User: How can a nanobody grip an exposed β-sheet where greasy side chains lie among charged ones? My target is a DUF2218 domain-containing protein from Phenylobacterium sp.

Target: MRSSSTIVTDHSHLYMAQLCHHFVDGAVAVLRDREGRIAFEAGEVYLRSSPVTLMILAQAPEPEALSVLEQTVEDQLRRLAEREPDLDVEWRRAPQPVDARP

Starting nanobody: QVQLVETGGGLVQAGGSLRLSCAASGNIEDFDSMGWYRQAPGKQRELVAAITFGGNTKYADSVQGRFTISRDNAKNAVYLQMNSLTPEDTAVYFCNADAFGPAGSFGIDAYWGQGTQVTVSS

This is the structural model for those sequences.
């Protein structure tokens, strides 16, 4: 199951790096150029920054695990983004199925 | 293959208006974000406007209030209405779109058009 959020911010690269650094203790985090990956116990989170957007993709096997990833990442992002309290973090299903087996 | 095709560029007098359009060809479901960038000669490419699938927008300070970005999610198209143009808006305008990769992939793909010239004469 996949969920995504695309956040409009001028601080996208900073937030991505800070998210990866914050979760390194509980997950395997990899940061390369404009991409990040955080492997949580519940599932995986992929990040990509552009100058004005932070794209986040969460994937987990079950809806409840996916919700845990969403809330975990969103809560920390909002703490990092104190100076942007109106940051719009909207989660939606990815356009493609998580499991497409016939 | 996904290709982005820009239209609507051209020559316009200062104070005038132009509308840029960009449509995706190919079989892709949705873009998570679409936008417009511009590059004037000798300058770096800069954001003009971006819009998310949910309709959230960002504008460069220099175009705020004059330009309006919109999108048609059913057509995978993005539009830029440019009003009150000045010679400083002269640039090549590039369409950009980002999408998550296919199922079983966790990549994020970025797509760029070839650009369309906008020239604003005084």
């Amino acid at each position: 199951m996949r969920s995504s959020s695309t956040i409009v911010t001028d601080h996208s690269h900073l937030y991505m790096a800070q998210l990866c650094h914050h979760f390194v203790d509980g997950a395997v985090a990899v940061l390369r150029d404009r991409e990040g990956r955080i492997a949580f116990e519940a599932g995986e989170v992929y990040l990509r920054s552009s100058p004005v957007t932070l794209m986040i993709l969460a994937q987990a096997p079950e809806p409840e695990a996916l919700s845990v990833l969403e809330q975990t990442v969103e809560d920390q992002l909002r703490r990092l983004a104190e100076r942007e309290p109106d940051l719009d973090v909207e989660w939606r299903r990815a356009p493609q199925p998580v499991d497409a087996r016939p | 293959q996904v290709q982005l095709v820009e239209t609507g560029g051209g020559l316009v007098q200062a104070g005038g208006s132009l509308r840029l359009s960009c449509a995706a060809s190919g079989n892709i479901e949705d873009f998570d974000s679409m936008g417009w960038y511009r590059q004037a000669p000798g300058k770096q490419r800069e954001l003009v406007a971006a819009i998310t699938f949910g309709g959230n927008t960002k504008y460069a300070d220099s175009v705020q209030g004059r330009f309006t970005i919109s999108r048609d999610n059913a057509k995978n198209a993005v539009y830029l209405q440019m009003n009150s143009l000045t010679p400083e808006d002269t640039a090549v305008y590039f369409c950009n779109a980002d999408a998550f990769g296919p199922a079983g992939s966790f990549g994020i793909d970025a797509y760029w058009g070839q650009g369309t010239q906008v020239t604003v004469s005084s």

Expert: It must cover the nonpolar patches while accommodating the charges. Every structure and effect on binding here is a model's prediction rather than a measurement. Numbering is sequential along each chain, with no antibody scheme. Mutations are in the binder, and the parent is the best design so far.

User: What about D32N/G101L? D32 touches target M55 and forms a salt bridge with R92; G101's backbone hydrogen-bonds to target R2.

Expert: The mutant is predicted to be neutral, so the parent stays. N32 hydrogen-bonds to target S4, while L101 only grazes R2. Binder F100 loses some packing and F106 gains some, perhaps balancing out.

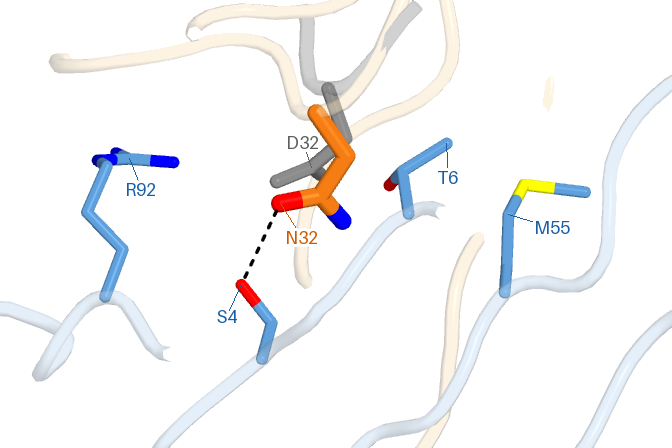
D32N near target S4, M55 and R92, with the old side chain gray, the new orange and target residues blue. The close-ups each come from a single predicted structure, whose polar contacts are dashed; the discussion ignores those that don't recur across predictions.

User: And A103L/F106Y? In CDR3, A103 brushes target R2 and F106 rests on target Y46.

Expert: Predicted affinity holds steady. Both contacts persist, and the extra bulk and hydroxyl apparently find no new partner.

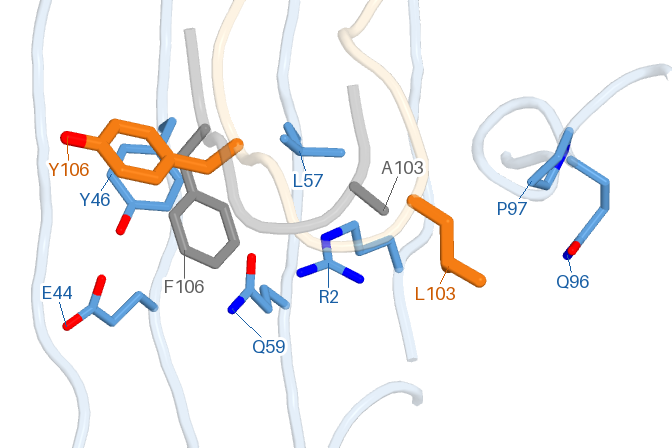
A103L/F106Y near target R2, Y46 and L57.

User: E29L/N56R? E29 in CDR1 lies against target Q96; N56 in CDR2 hydrogen-bonds to target D88.

Expert: It ranks about the same. R56 forms a salt bridge with D88, but L29 has no lasting contact and binder D32 leaves target M55, possibly offsetting it.

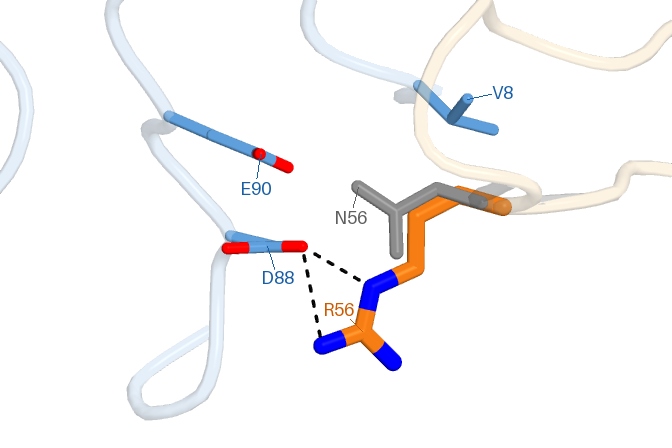
N56R near target V8, D88 and E90.

User: D98K/A110E? In CDR3, D98 pairs with target R48 and touches M55; A110 skims R48.

Expert: Predicted binding is essentially unchanged. K98 retains only M55 and E110 finds no partner, suggesting the salt bridge is dispensable.

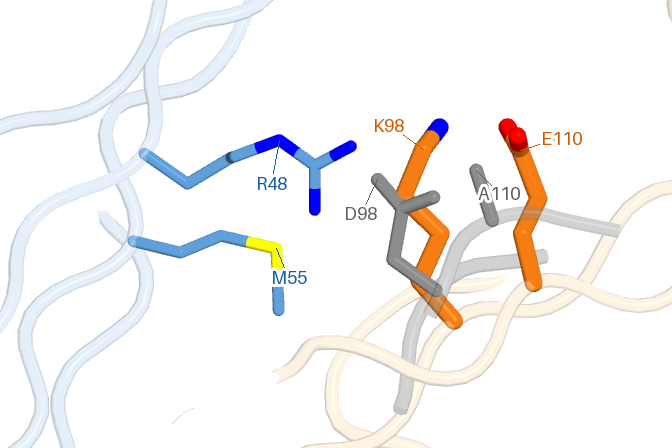
D98K/A110E near target R48 and M55.

User: What about D98K/P102W, replacing that same aspartate and a proline that grazes target R2?

Expert: This is predicted to impair binding, and no reliable pose emerges. Since D98K was tolerated alongside A110E, the bulky tryptophan is the likelier cause.

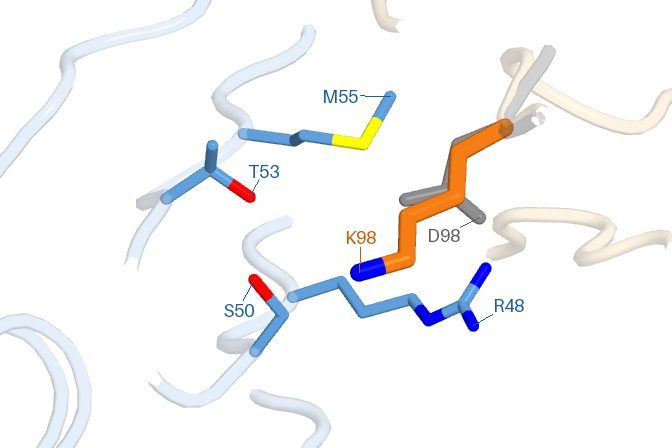
D98K, overlaid on the parent's pose, near target R48 and M55.

User: N56R/F100W? N56 meets target D88, and F100 in CDR3 covers target S4, M55, I56 and L57.

Expert: Predicted affinity increases greatly, making this the new parent. W100 spans target Y46, L47, R48, M55, I56 and L57, while R56 pairs with D88 and touches V8. N56R was neutral alongside E29L, so the broader ring covering both strands probably matters more, though neither mutation is isolated.

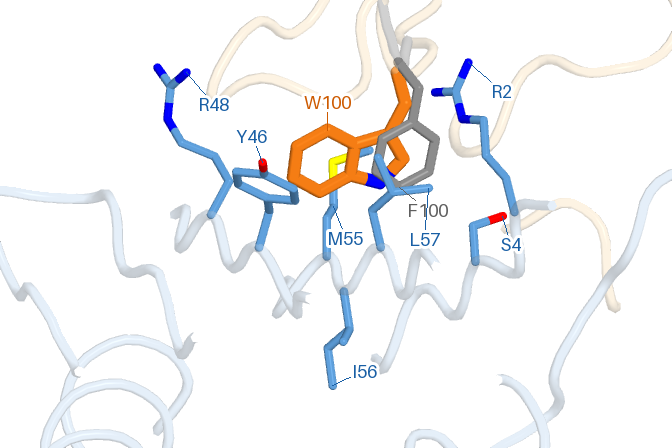
F100W near target Y46, R48, M55 and L57.

User: G54E/F106P? G54 in CDR2 hardly reaches target E90; F106 now contacts target E35, G36, R37 and Y46.

Expert: The pair ranks better and is carried forward. E54 forms a salt bridge with target R92, despite lying against the like-charged E90. P106 keeps only Y46 but may stiffen the loop. Either could explain the gain.

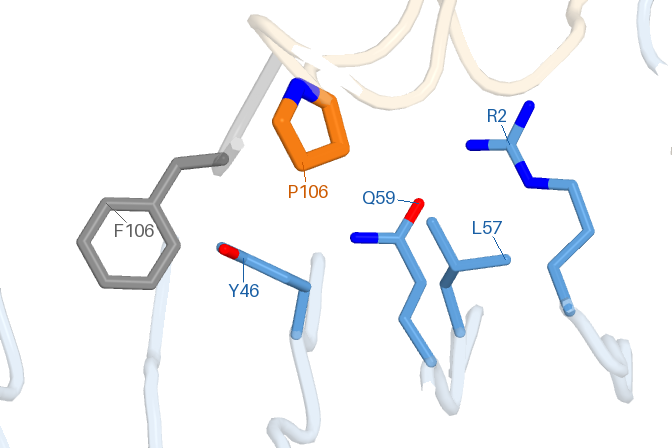
F106P, with the old binder overlaid on the new pose, near target Y46 and L57.

User: E54N/A103Y? E54 sits by target E90 and R92; A103 brushes target R2 and Q59.

Expert: The predicted effect is neutral. N54 hydrogen-bonds to target D88 and E90, and Y103 lies against R2 and Q59. Target R92 trades salt bridges with binder D30 and E54 for hydrogen bonds to CDR1's backbone, plausibly an even exchange.

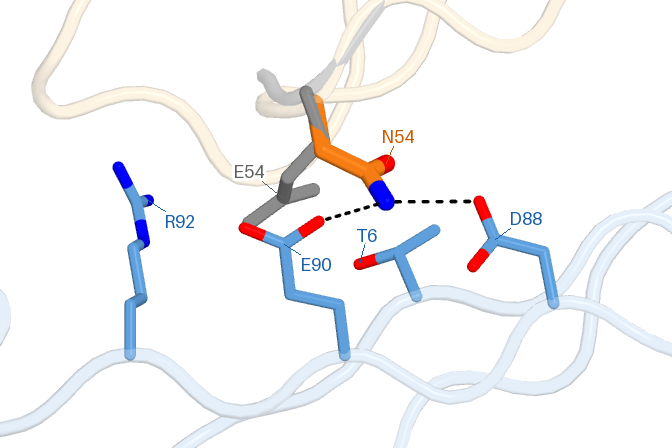
E54N near target D88, E90 and R92.

User: D32N/P106L? D32 engages target S4, M55 and R92; P106 rests on target Y46.

Expert: Predicted affinity drops sharply. N32 keeps only S4, L106 touches Y46 and Q59, and binder E54 loses its packing against target E90. Losing the R92 salt bridge may hurt, although an earlier parent tolerated D32N alongside G101L.

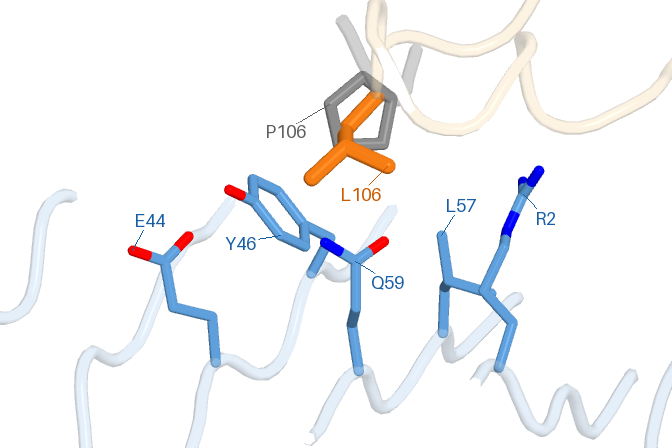
P106L near target Y46, L57 and Q59.

User: F53G/A103P? F53 in CDR2 leans on target R92; A103 lightly meets target R2 and Q59.

Expert: It ranks much worse. G53 has no stable contact, binder D30 loses its salt bridge to R92, and P103 remains peripheral. The aromatic ring may have held that arginine in place, though proline could also distort CDR3.

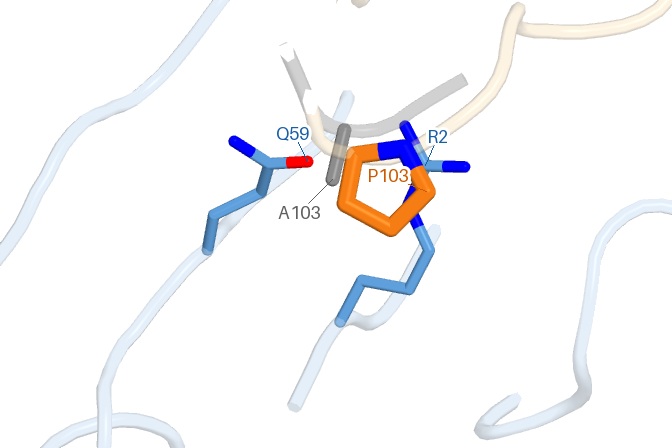
A103P near target R2 and Q59.

User: S33T/I108E? S33 in CDR1 has no consistent partner; I108 in CDR3 lies on target R48 and M55.

Expert: These are predicted to be deleterious. The pose shifts: T33 reaches target T6, T53 and M55, while E108 makes only a backbone hydrogen bond to R48. Binder D30, E54 and P106 lose contacts. A carboxylate probably substitutes poorly for isoleucine's nonpolar packing.

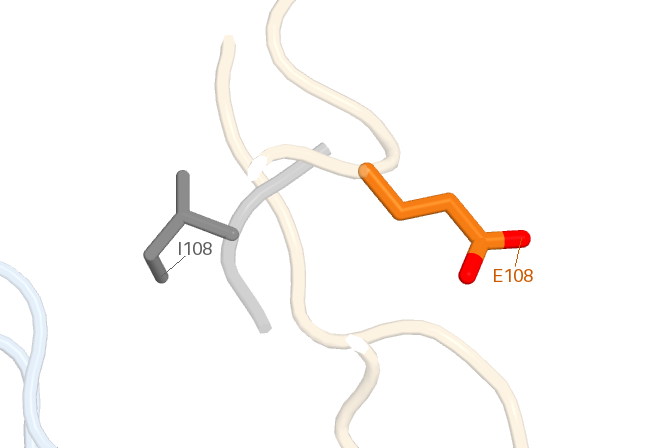
I108E, with the old binder overlaid on the new pose and no target residue near enough to draw.

User: G101S/I108E, changing that isoleucine and the glycine whose backbone bonds to target R2?

Expert: Predicted binding weakens greatly, with no dependable pose. Both I108E mutants rank worse, implicating the glutamate, though serine may also restrict the loop.

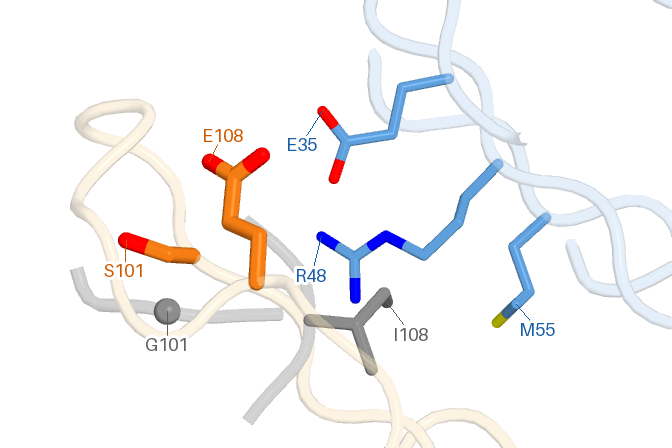
G101S/I108E near target E35, R48 and M55.

User: R56S/P106L? R56 pairs with target D88 and E90; P106 touches target Y46.

Expert: The ranking hardly moves. S56 hydrogen-bonds to D88, and L106 keeps Y46 while adding a backbone bond to target R48. A small polar residue seems sufficient at 56, and leucine's tolerance here casts more suspicion on D32N in D32N/P106L.

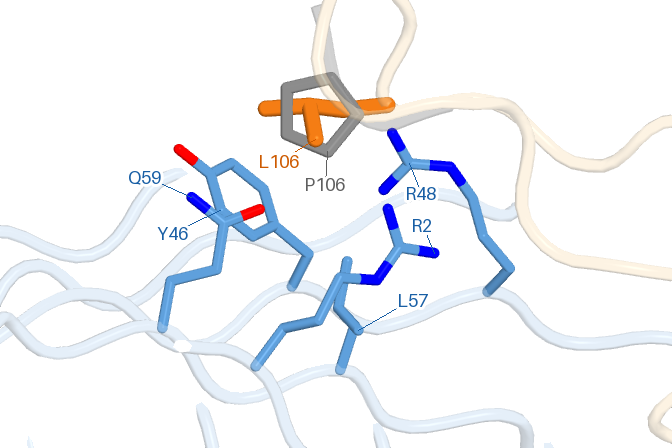
P106L near target Y46, R48 and L57.

User: N27T/G101W? N27 in CDR1 grazes the target's P102; G101 bonds to target R2.

Expert: This is predicted to impair binding severely, and the pose is uncertain. Tryptophan may crowd the loop, but leucine was tolerated at 101 in an earlier parent, and N27T could contribute.

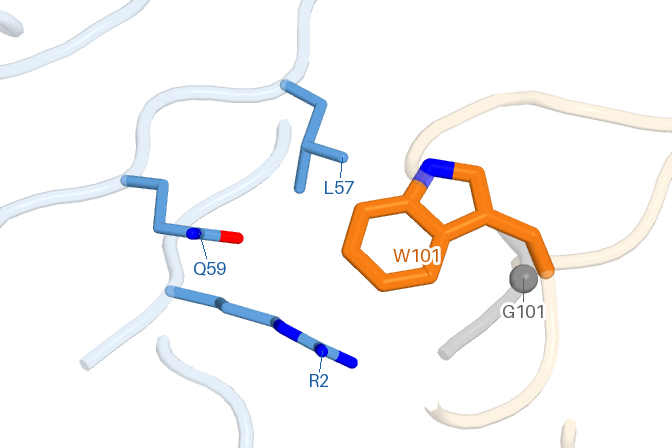
G101W near target R2, L57 and Q59.

User: N27I/P106F, altering that asparagine and the proline on target Y46?

Expert: Predicted affinity decreases. I27 has no persistent contact, while F106 touches Y46 and Q59. The contacts do not explain the drop; lost loop rigidity is possible, though P106L was tolerated once.

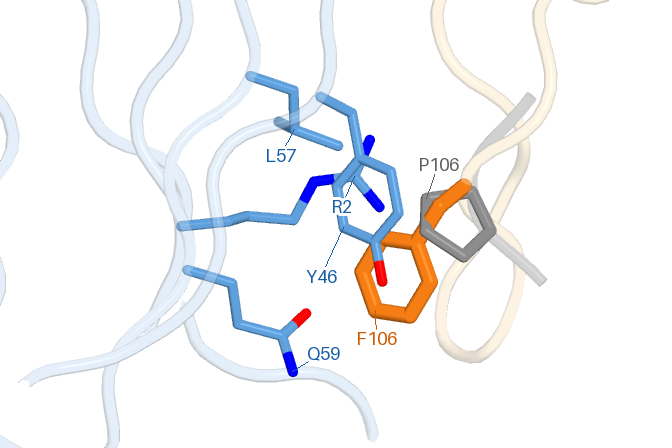
P106F near target Y46, L57 and Q59.

User: S33L/P102V? S33 lacks a steady partner; binder P102 skims target R2 and D99.

Expert: The mutant is predicted to improve binding and becomes the parent. L33 settles on target T6 and T53, while V102 merely brushes R2. Binder P106 adds packing on target L57 and a backbone bond to R48. Leucine plausibly fills a gap over the threonines, though valine may help reposition CDR3.

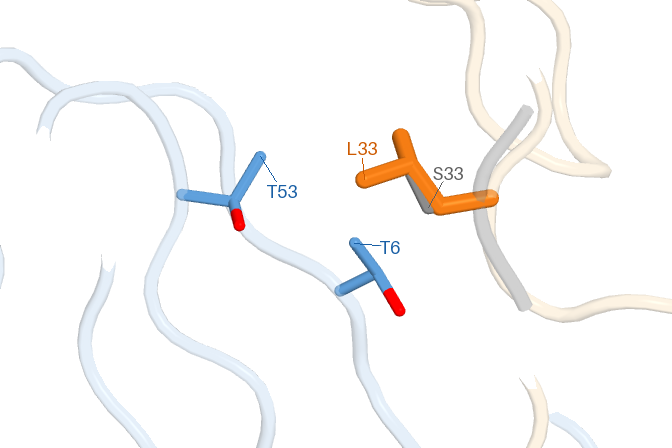
S33L near target T6 and T53.

User: R56G/G104I? R56 pairs with target D88; G104 in CDR3 just reaches target Y46.

Expert: It ranks far worse. G56 only grazes target V8, and although I104 contacts Y46 and L57, binder P106 loses its bond to R48. Glycine cannot replace the side-chain bond to D88 as serine did, and isoleucine may strain the loop; their shares are unclear.

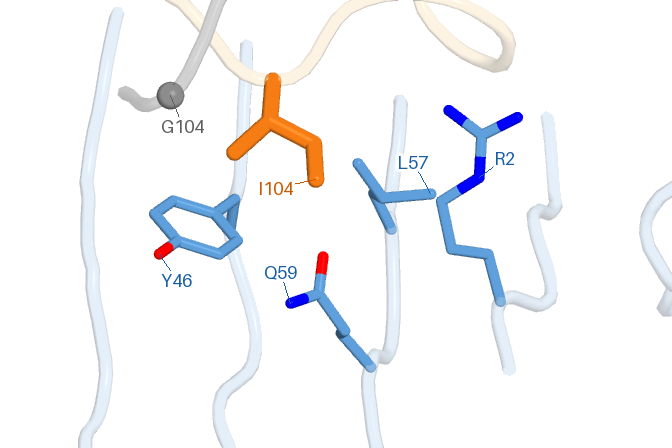
G104I, with the old binder overlaid on the new pose, near target Y46 and L57.

User: Which design ranks best overall?

Expert: S33L/G54E/N56R/F100W/P102V/F106P, which ranks far above the start and has a confidently predicted interface.

Its sequence: QVQLVETGGGLVQAGGSLRLSCAASGNIEDFDLMGWYRQAPGKQRELVAAITFEGRTKYADSVQGRFTISRDNAKNAVYLQMNSLTPEDTAVYFCNADAWGVAGSPGIDAYWGQGTQVTVSS

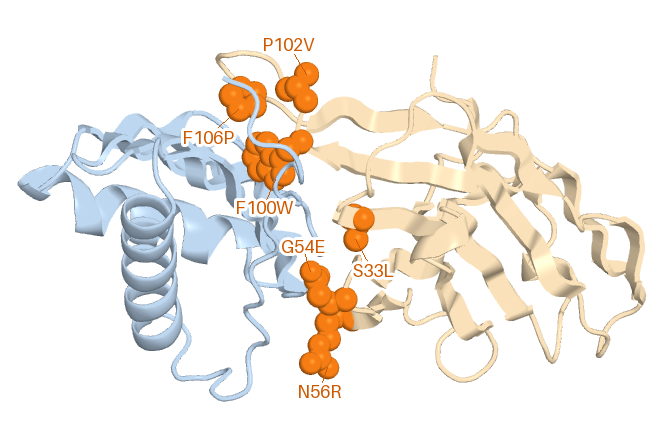
The final complex, with the target pale blue, the binder pale orange and side chains that differ from the start as orange spheres.

User: What does this target want from a binder?

Expert: The predictions favor nonpolar cover across the sheet: a broad aromatic at binder 100 over target Y46–R48 and M55–L57, I108 on target R48 and M55, P106 on Y46, and L33 on T6 and T53.

Around that core, they favor binder F53 and the acids D30, D32 and E54 around target R92, though asparagine can serve at 54. Binder 56 suits a hydrogen-bond donor for target D88. Binder K58 pairs with target D10 and framework L47 touches V52, but neither was varied.

They disfavor glutamate at binder 108, glycine at 53 or 56, tryptophan at 101 or 102, and isoleucine at 104. Because the mutations came in pairs, each of these individual preferences remains an inference.